The target is a contact-dependent growth inhibition system immunity protein from Actinomycetes.

Target sequence: MGELAPEPRSLQEIERDDWGDPPEDTTMLISTVHRLRRLPVDRLDDEALRILLGQRVGIAALLPRALDRLAENPLCEGDFYPGDVLHSVLRTPDEYWKTHPEQLERLCPVIDLAEELLRADEFAVSGLLDEIVDFRKRAARLWT

Starting antibody Fv, numbered sequentially along each chain: VH: DVQLQESGPSLVKPSQTLSLTCSVTGDSSKSKYRSWIRKFPGNRLEYMGYVFDDDFSSYNPSLKSRISITRDTSKNQYYLDLNSVTTEDTATYYCANLRRFYWGQGTLVTVSA VL: DIVLTQSPATLSVTPGNSVSLSCRASQSLDDVLHWYQQKSHESPRLLIKFADELASGIPSRFSGSGSGTDFTLSINSVETEDFGMYFCQQSASSPFTFGGGTKLEIK

Computed backbone of the complex, before any changes:
Amino acid sequence: MGELAPEPRSLQEIERDDWGDPPEDTTMLISTVHRLRRLPVDRLDDEALRILLGQRVGIAALLPRALDRLAENPLCEGDFYPGDVLHSVLRTPDEYWKTHPEQLERLCPVIDLAEELLRADEFAVSGLLDEIVDFRKRAARLWT
Amino acid sequence: DVQLQESGPSLVKPSQTLSLTCSVTGDSSKSKYRSWIRKFPGNRLEYMGYVFDDDFSSYNPSLKSRISITRDTSKNQYYLDLNSVTTEDTATYYCANLRRFYWGQGTLVTVSA
Amino acid sequence: DIVLTQSPATLSVTPGNSVSLSCRASQSLDDVLHWYQQKSHESPRLLIKFADELASGIPSRFSGSGSGTDFTLSINSVETEDFGMYFCQQSASSPFTFGGGTKLEIK
């Protein structure tokens, strides 16, 4: 038994919230979110994190995992562009950050390093620098 | 009540490394940020950088080739090393946390032959 | 880096009069601008945080205003203990930066 670990839980299992099957005439995005909620969380790649967090699904379970990835590479990329995972993370509602100050502290070195990398790259995605600055202003009181 | 106390030499010779210690007590917030600021003669203040936890440091670009900020969480201390100093590095050095608005008392370091 | 330009560099005032100190930023800070007082041989003392919030223990004769790029520190009825240096500091963008200071001195 020591050689068999339990399969990591899915968002559906962690949240104890079964959404059921997607509506039959739904968009590809909604269908994808339903499918990703049923995957074990350790199988969620950067694109899955980008999608789920961008849709504000599974924030409590996924934000710490996204921050682990961003600590390794703050410009890690799903399917769209370098930093698209960070973009989704920065859109997380302020209420999450207010109730998880330890996760907010983890984000600060991430955005500082991301800003440094983006300023050094003349082909960097337009707008992400502005998002970092805007987030820092919005979050400044939460850090105190 | 957070207390920050700088310690280290008050005189350093040019080309040597300036090394300072900040001792931290009473920080109930358990913030992982530890920063250094300096004030030059003439009243100019410069943010030097920070260390976050034991894993990440961020430095003012003006100092990046010469500066190291590190910490020892077991001693509640963190450190500044500034290499290859010149007389232009003469300043009062403060440990601080500018996100929470607390400052040490400062220590004057003179760089002179 | 965000540049903070304080003016005037020196401000002479007779005690009892009121003054205003200016801080202008090279980029919008929204309200993430703080004011400090520093007297000789002391650490900076926080006066105003987030442009207009009076820090704990600071007399109500101090007030702050502004947003974006233009900020003002006002001192109503200056007292003799108010003479010294005043700095603005931004924490909207990394690295954090300080203004060059305004020296408040007796006229």

All structures and binding outcomes described here are computed predictions, not measurements.

## Variant 1: light-chain D31Y

Light-chain D31Y, in CDR-L1, is expected to be a far weaker binder than the starting design. The aspartate forms a salt bridge with target R141, whereas the tyrosine variant cannot be placed reliably on the target. Lost charge and added bulk may both contribute.

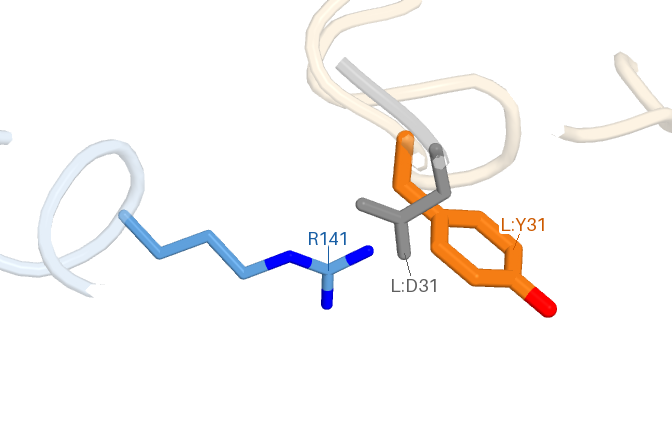
Light-chain D31Y beside target R141, with the old side chain gray, the new one orange and the target blue. The close-ups each come from a single predicted structure, whose polar contacts are dashed; the text counts only contacts that most of the models share.

## Variant 2: heavy-chain S31I/R99S, light-chain S93T

Heavy-chain S31I/R99S with light-chain S93T greatly underperforms the start in silico. Originally, heavy-chain S31 in CDR-H1 hydrogen-bonds to target E105, heavy-chain R99 in CDR-H3 lies against target C108 and W143, and light-chain S93 in CDR-L3 grazes target E115 and R136. No dependable binding mode emerges, and the loss cannot be assigned to one mutation.

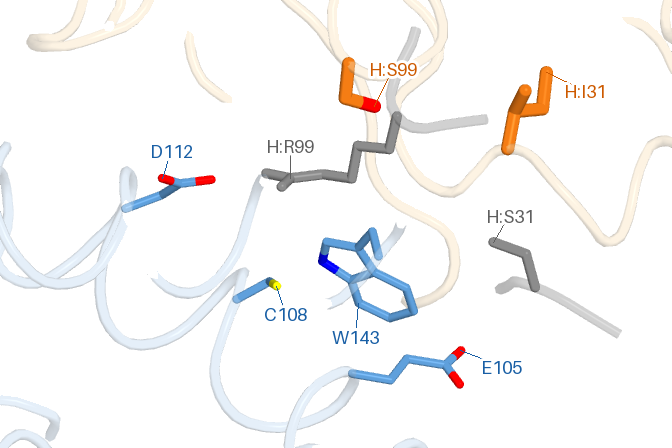
Heavy-chain S31I/R99S with target E105, C108, D112 and W143.

## Variant 3: heavy-chain S31H, light-chain D31Q/V32G

Much weaker binding is predicted for heavy-chain S31H with light-chain D31Q/V32G. The mutations replace the serine that bonds to target E105, neutralize a partner of target R141, and remove the valine side chain resting on target K137 and A140. The resulting complex is too uncertain to show which matters most.

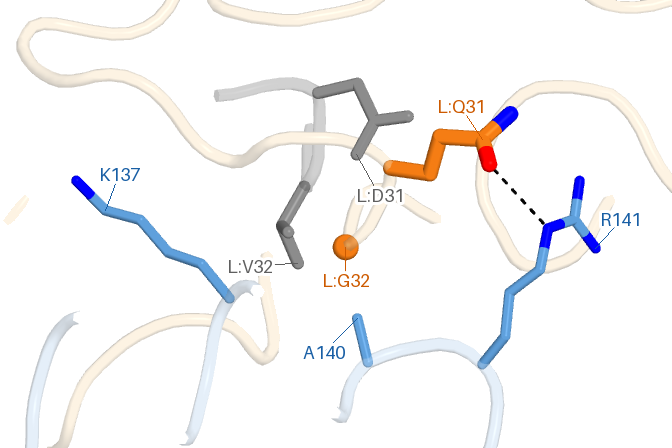
Light-chain D31Q/V32G with target K137, A140 and R141.

## Variant 4: heavy-chain Y50V/R99Y, light-chain S93A

Combining heavy-chain Y50V/R99Y with light-chain S93A underperforms the start by a wide margin in silico. Valine lacks the hydroxyl that heavy-chain Y50, in CDR-H2, offers target D112, and a rigid ring replaces the flexible arginine beside target C108 and W143. Either could be costly, but the new contacts cannot be established.

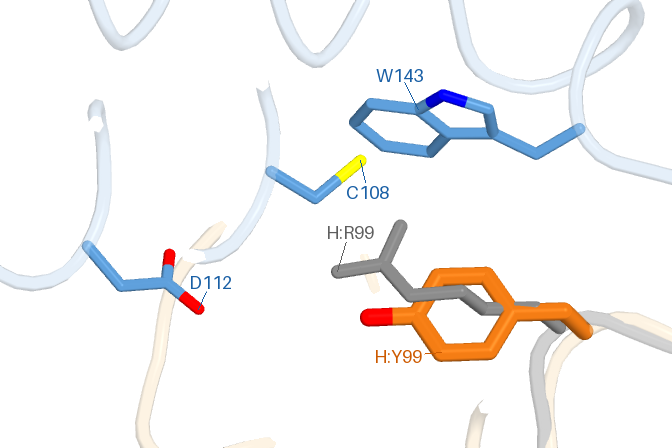
Heavy-chain R99Y, overlaid on the earlier design's pose, with target C108, D112 and W143.

## Variant 5: heavy-chain F101H

Heavy-chain F101H, in CDR-H3, is expected to make a much weaker binder. The phenylalanine leans on target T144, and with histidine the antibody has no well-defined placement. So small a contact hardly explains so large a loss; the hydrophobic ring may also support the antibody's own structure.

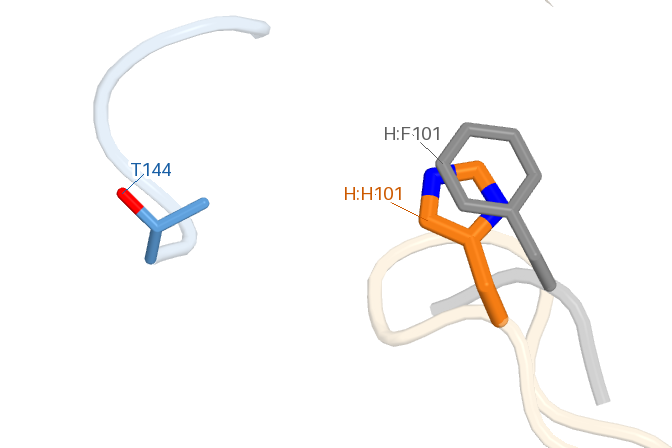
Heavy-chain F101H beside target T144.

## Variant 6: heavy-chain Y33S

In silico, heavy-chain Y33S underperforms the start. This CDR-H1 tyrosine covers target E105 and C108, while serine makes no persistent contact, probably because it is too short to reach the helix.

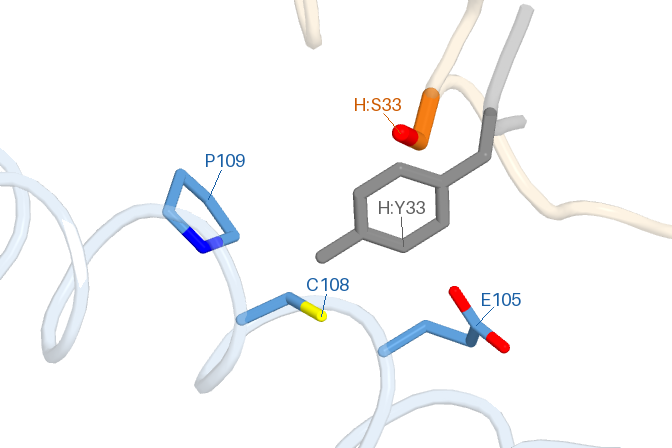
Heavy-chain Y33S with target E105, C108 and P109.

## Variant 7: heavy-chain F52H, light-chain S28D/D31Q

Heavy-chain F52H with light-chain S28D/D31Q is expected to be a weaker binder. In CDR-H2, the phenylalanine meets target E105, R106 and P109; histidine keeps P109 and hydrogen-bonds to E105. Light-chain D28 retains the backbone bond to target K137, but light-chain Q31 only brushes target R141.

CDR-L3 gains hydrogen bonds, while heavy-chain S31 loses its bond to target E105 and heavy-chain F101 leaves target T144. The modelled complex can thus survive without the light-chain D31 salt bridge.

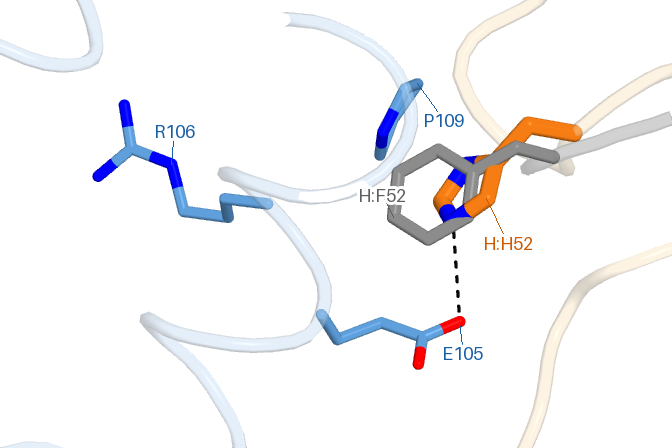
Heavy-chain F52H with target E105, R106 and P109.

## Variant 8: heavy-chain S31M, light-chain F50E/S94N

Heavy-chain S31M with light-chain F50E/S94N underperforms severely in silico. Light-chain F50, in CDR-L2, spreads over target A140, R141 and T144, a role that glutamate seems poorly suited to fill. Methionine cannot reproduce the serine's bond to target E105, and light-chain S94 starts with only marginal contacts. With no trustworthy placement, these effects remain unresolved.

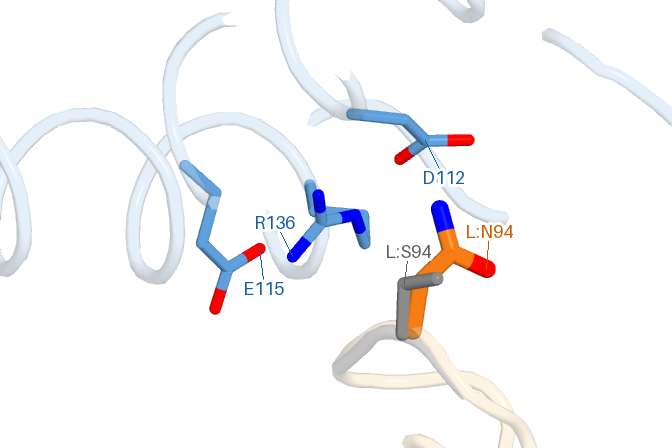
Light-chain S94N, overlaid on the earlier design's pose, with target D112, E115 and R136.

## Variant 9: heavy-chain F52H

On its own, heavy-chain F52H is predicted to bind more weakly than the start. Histidine stays against target P109 and hydrogen-bonds to both the backbone and side chain of target E105, but gives up target R106. As in variant 7, heavy-chain S31 loses its bond to E105, suggesting that the new polar contacts partly displace an existing one.

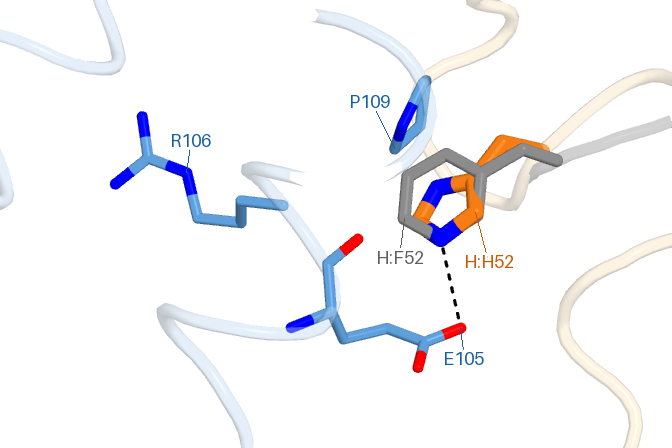
Heavy-chain F52H beside target E105, R106 and P109.

## Variant 10: heavy-chain K30S/F52I/F56V

Heavy-chain K30S/F52I/F56V greatly outperforms the start in silico and becomes the running best. Position 30 has no lasting target contact before or after. In CDR-H2, isoleucine and valine both remain on target P109, giving up the rings' contacts with target R106 and L113.

Heavy-chain Y50 gains a hydrogen bond to the backbone of target C108, and heavy-chain S58 now meets target P109 and bonds to D112, although heavy-chain F101 leaves target T144. Smaller hydrophobic side chains may let the loop settle closer to the helix, but no single mutation can be credited.

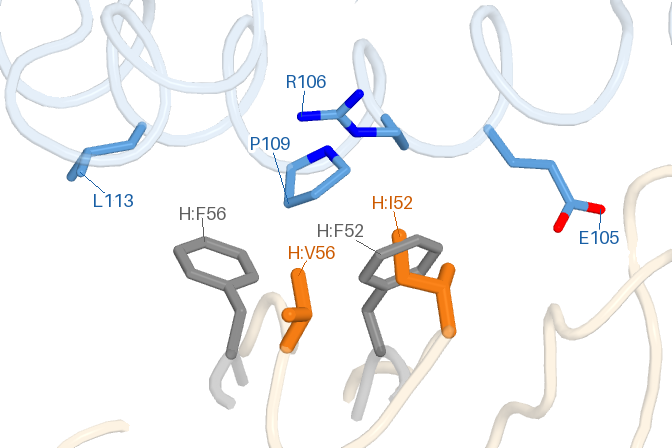
Heavy-chain F52I/F56V with target E105, R106, P109 and L113.

## Variant 11: light-chain L29F

Added to the new running best, light-chain L29F underperforms in silico. The CDR-L1 leucine skims target K137; phenylalanine makes no stable contact, and light-chain A92 also loses its hold on K137. The larger ring may disturb the neighbouring loops.

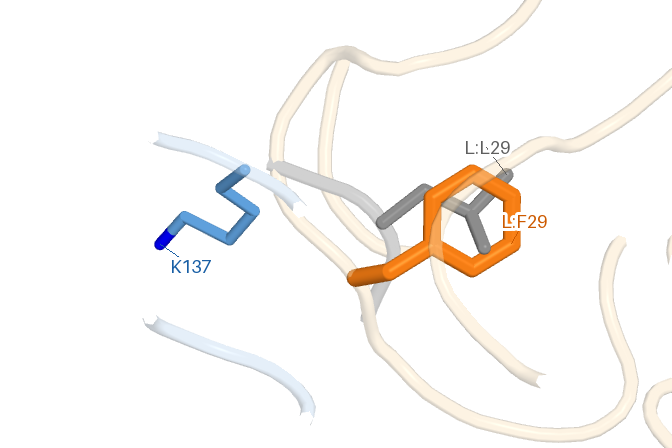
Light-chain L29F beside target K137.

## Variant 12: heavy-chain S57R

A weaker binder is expected from heavy-chain S57R. Both serine and arginine only graze target P109, but heavy-chain Y50 loses its bond to the target C108 backbone and heavy-chain I52 slips off P109. The cost appears indirect, perhaps through a shift of CDR-H2.

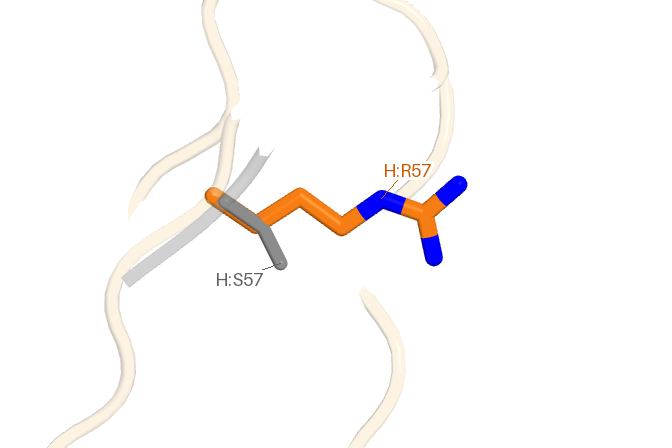
Heavy-chain S57R, with no target residue close enough to be drawn.

## Variant 13: light-chain V32W/E53Q/S93G

Light-chain V32W/E53Q/S93G greatly underperforms the running best in silico. Tryptophan adds bulk where valine meets target K137 and A140, and glutamine removes a CDR-L2 charge paired with target R141. Glycine removes the serine, which in the running best hydrogen-bonds to target E115 and R119. The predicted complex is too unreliable to separate these effects.

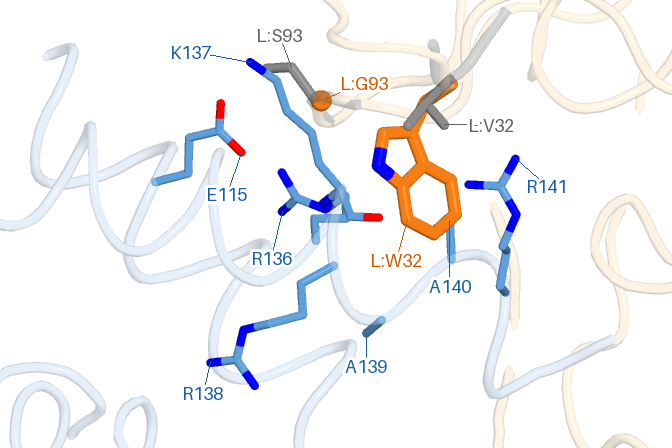
Light-chain V32W/S93G, overlaid on the earlier design's pose, with target residues including E115, R136, K137 and A140.

## Variant 14: light-chain D31W/S93Q/S94K

Light-chain D31W/S93Q/S94K is expected to be a far weaker binder. It removes a salt bridge to target R141 and lengthens two CDR-L3 residues that engage target D112, E115 and R119. No convincing binding mode remains. As in variant 1, an aromatic at light-chain 31 may fit poorly, though here it is not tested alone.

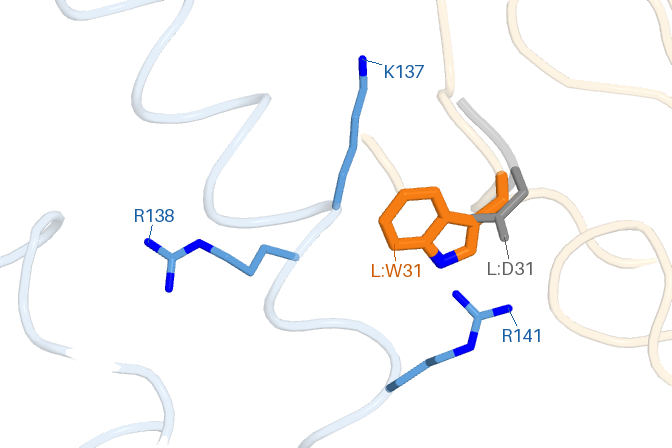
Light-chain D31W, overlaid on the earlier design's pose, with target K137, R138 and R141.

## Variant 15: light-chain S93G

Light-chain S93G alone outperforms the running best in silico and is carried forward. The serine's hydrogen bonds to target E115 and R119 disappear, and glycine merely brushes target R136. Light-chain S94 gains a contact with R136 but loses its packing against target D112 and its backbone bond to E115; light-chain A92 loses its backbone bond to R136.

These contacts do not readily explain the gain, though glycine may relax the loop. The result suggests that the loss in variant 13 stems from light-chain V32W, E53Q or both.

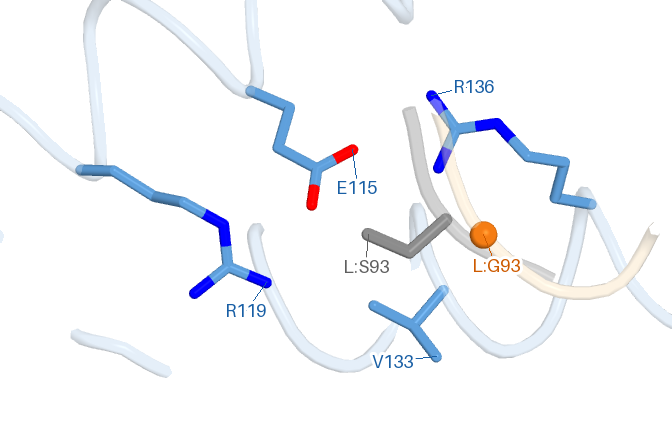
Light-chain S93G with target E115, R119, V133 and R136.

## Variant 16: light-chain P95L

Light-chain P95L roughly matches the running best in silico and is not kept. Neither residue at this CDR-L3 position consistently touches the target. Light-chain S94 loses contacts with target D112 and R136, and heavy-chain S58 loses its packing against D112, while heavy-chain Y50 settles against target C108, all with little net effect.

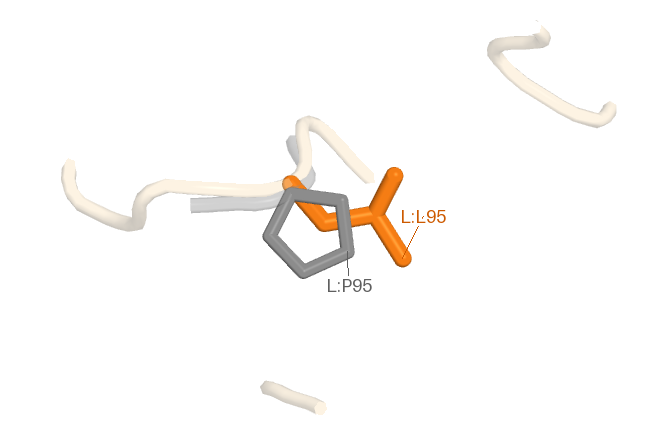
Light-chain P95L, with no target residue close enough to be drawn.

## The final design

The best design is variant 15, carrying heavy-chain K30S/F52I/F56V and light-chain S93G. It is expected to be a far stronger binder than the start, and its interface is predicted with confidence.

Final sequence: VH: DVQLQESGPSLVKPSQTLSLTCSVTGDSSSSKYRSWIRKFPGNRLEYMGYVIDDDVSSYNPSLKSRISITRDTSKNQYYLDLNSVTTEDTATYYCANLRRFYWGQGTLVTVSA VL: DIVLTQSPATLSVTPGNSVSLSCRASQSLDDVLHWYQQKSHESPRLLIKFADELASGIPSRFSGSGSGTDFTLSINSVETEDFGMYFCQQSAGSPFTFGGGTKLEIK

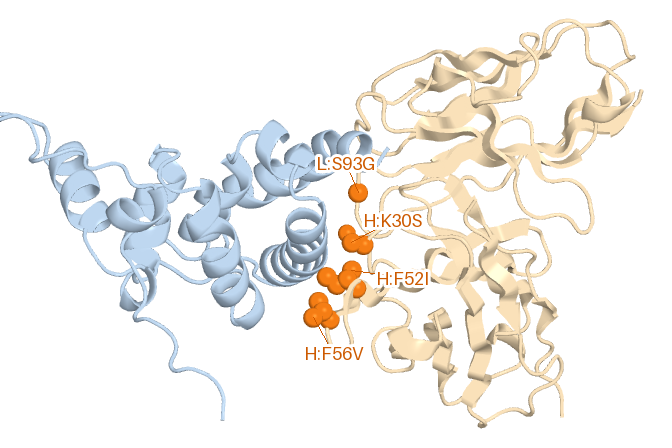
The final complex, with the target pale blue, the binder pale orange and the side chains that differ from the start as orange spheres.

## What the target wants

Around target P109, the predictions favor compact hydrophobic residues at heavy-chain 52 and 56, tested together with K30S. Hydroxyl groups surround them: heavy-chain Y50 and S58 bond to target D112, and heavy-chain S31 to target E105. Heavy-chain R99 covers target C108 and W143, and heavy-chain K64 in the framework pairs with target E116.

Around target K137 and R141, they favor acidic light-chain D30, D31 and E53, with hydrophobic light-chain V32 and F50 over target A140. At light-chain 93, glycine is preferred to serine despite the hydrogen bonds it gives up.

The predictions disfavor aromatics at light-chain 29 and 31, histidine at heavy-chain 52 and arginine at heavy-chain 57. They also argue for retaining heavy-chain Y33 and F101, although neither is a principal contact in the final complex.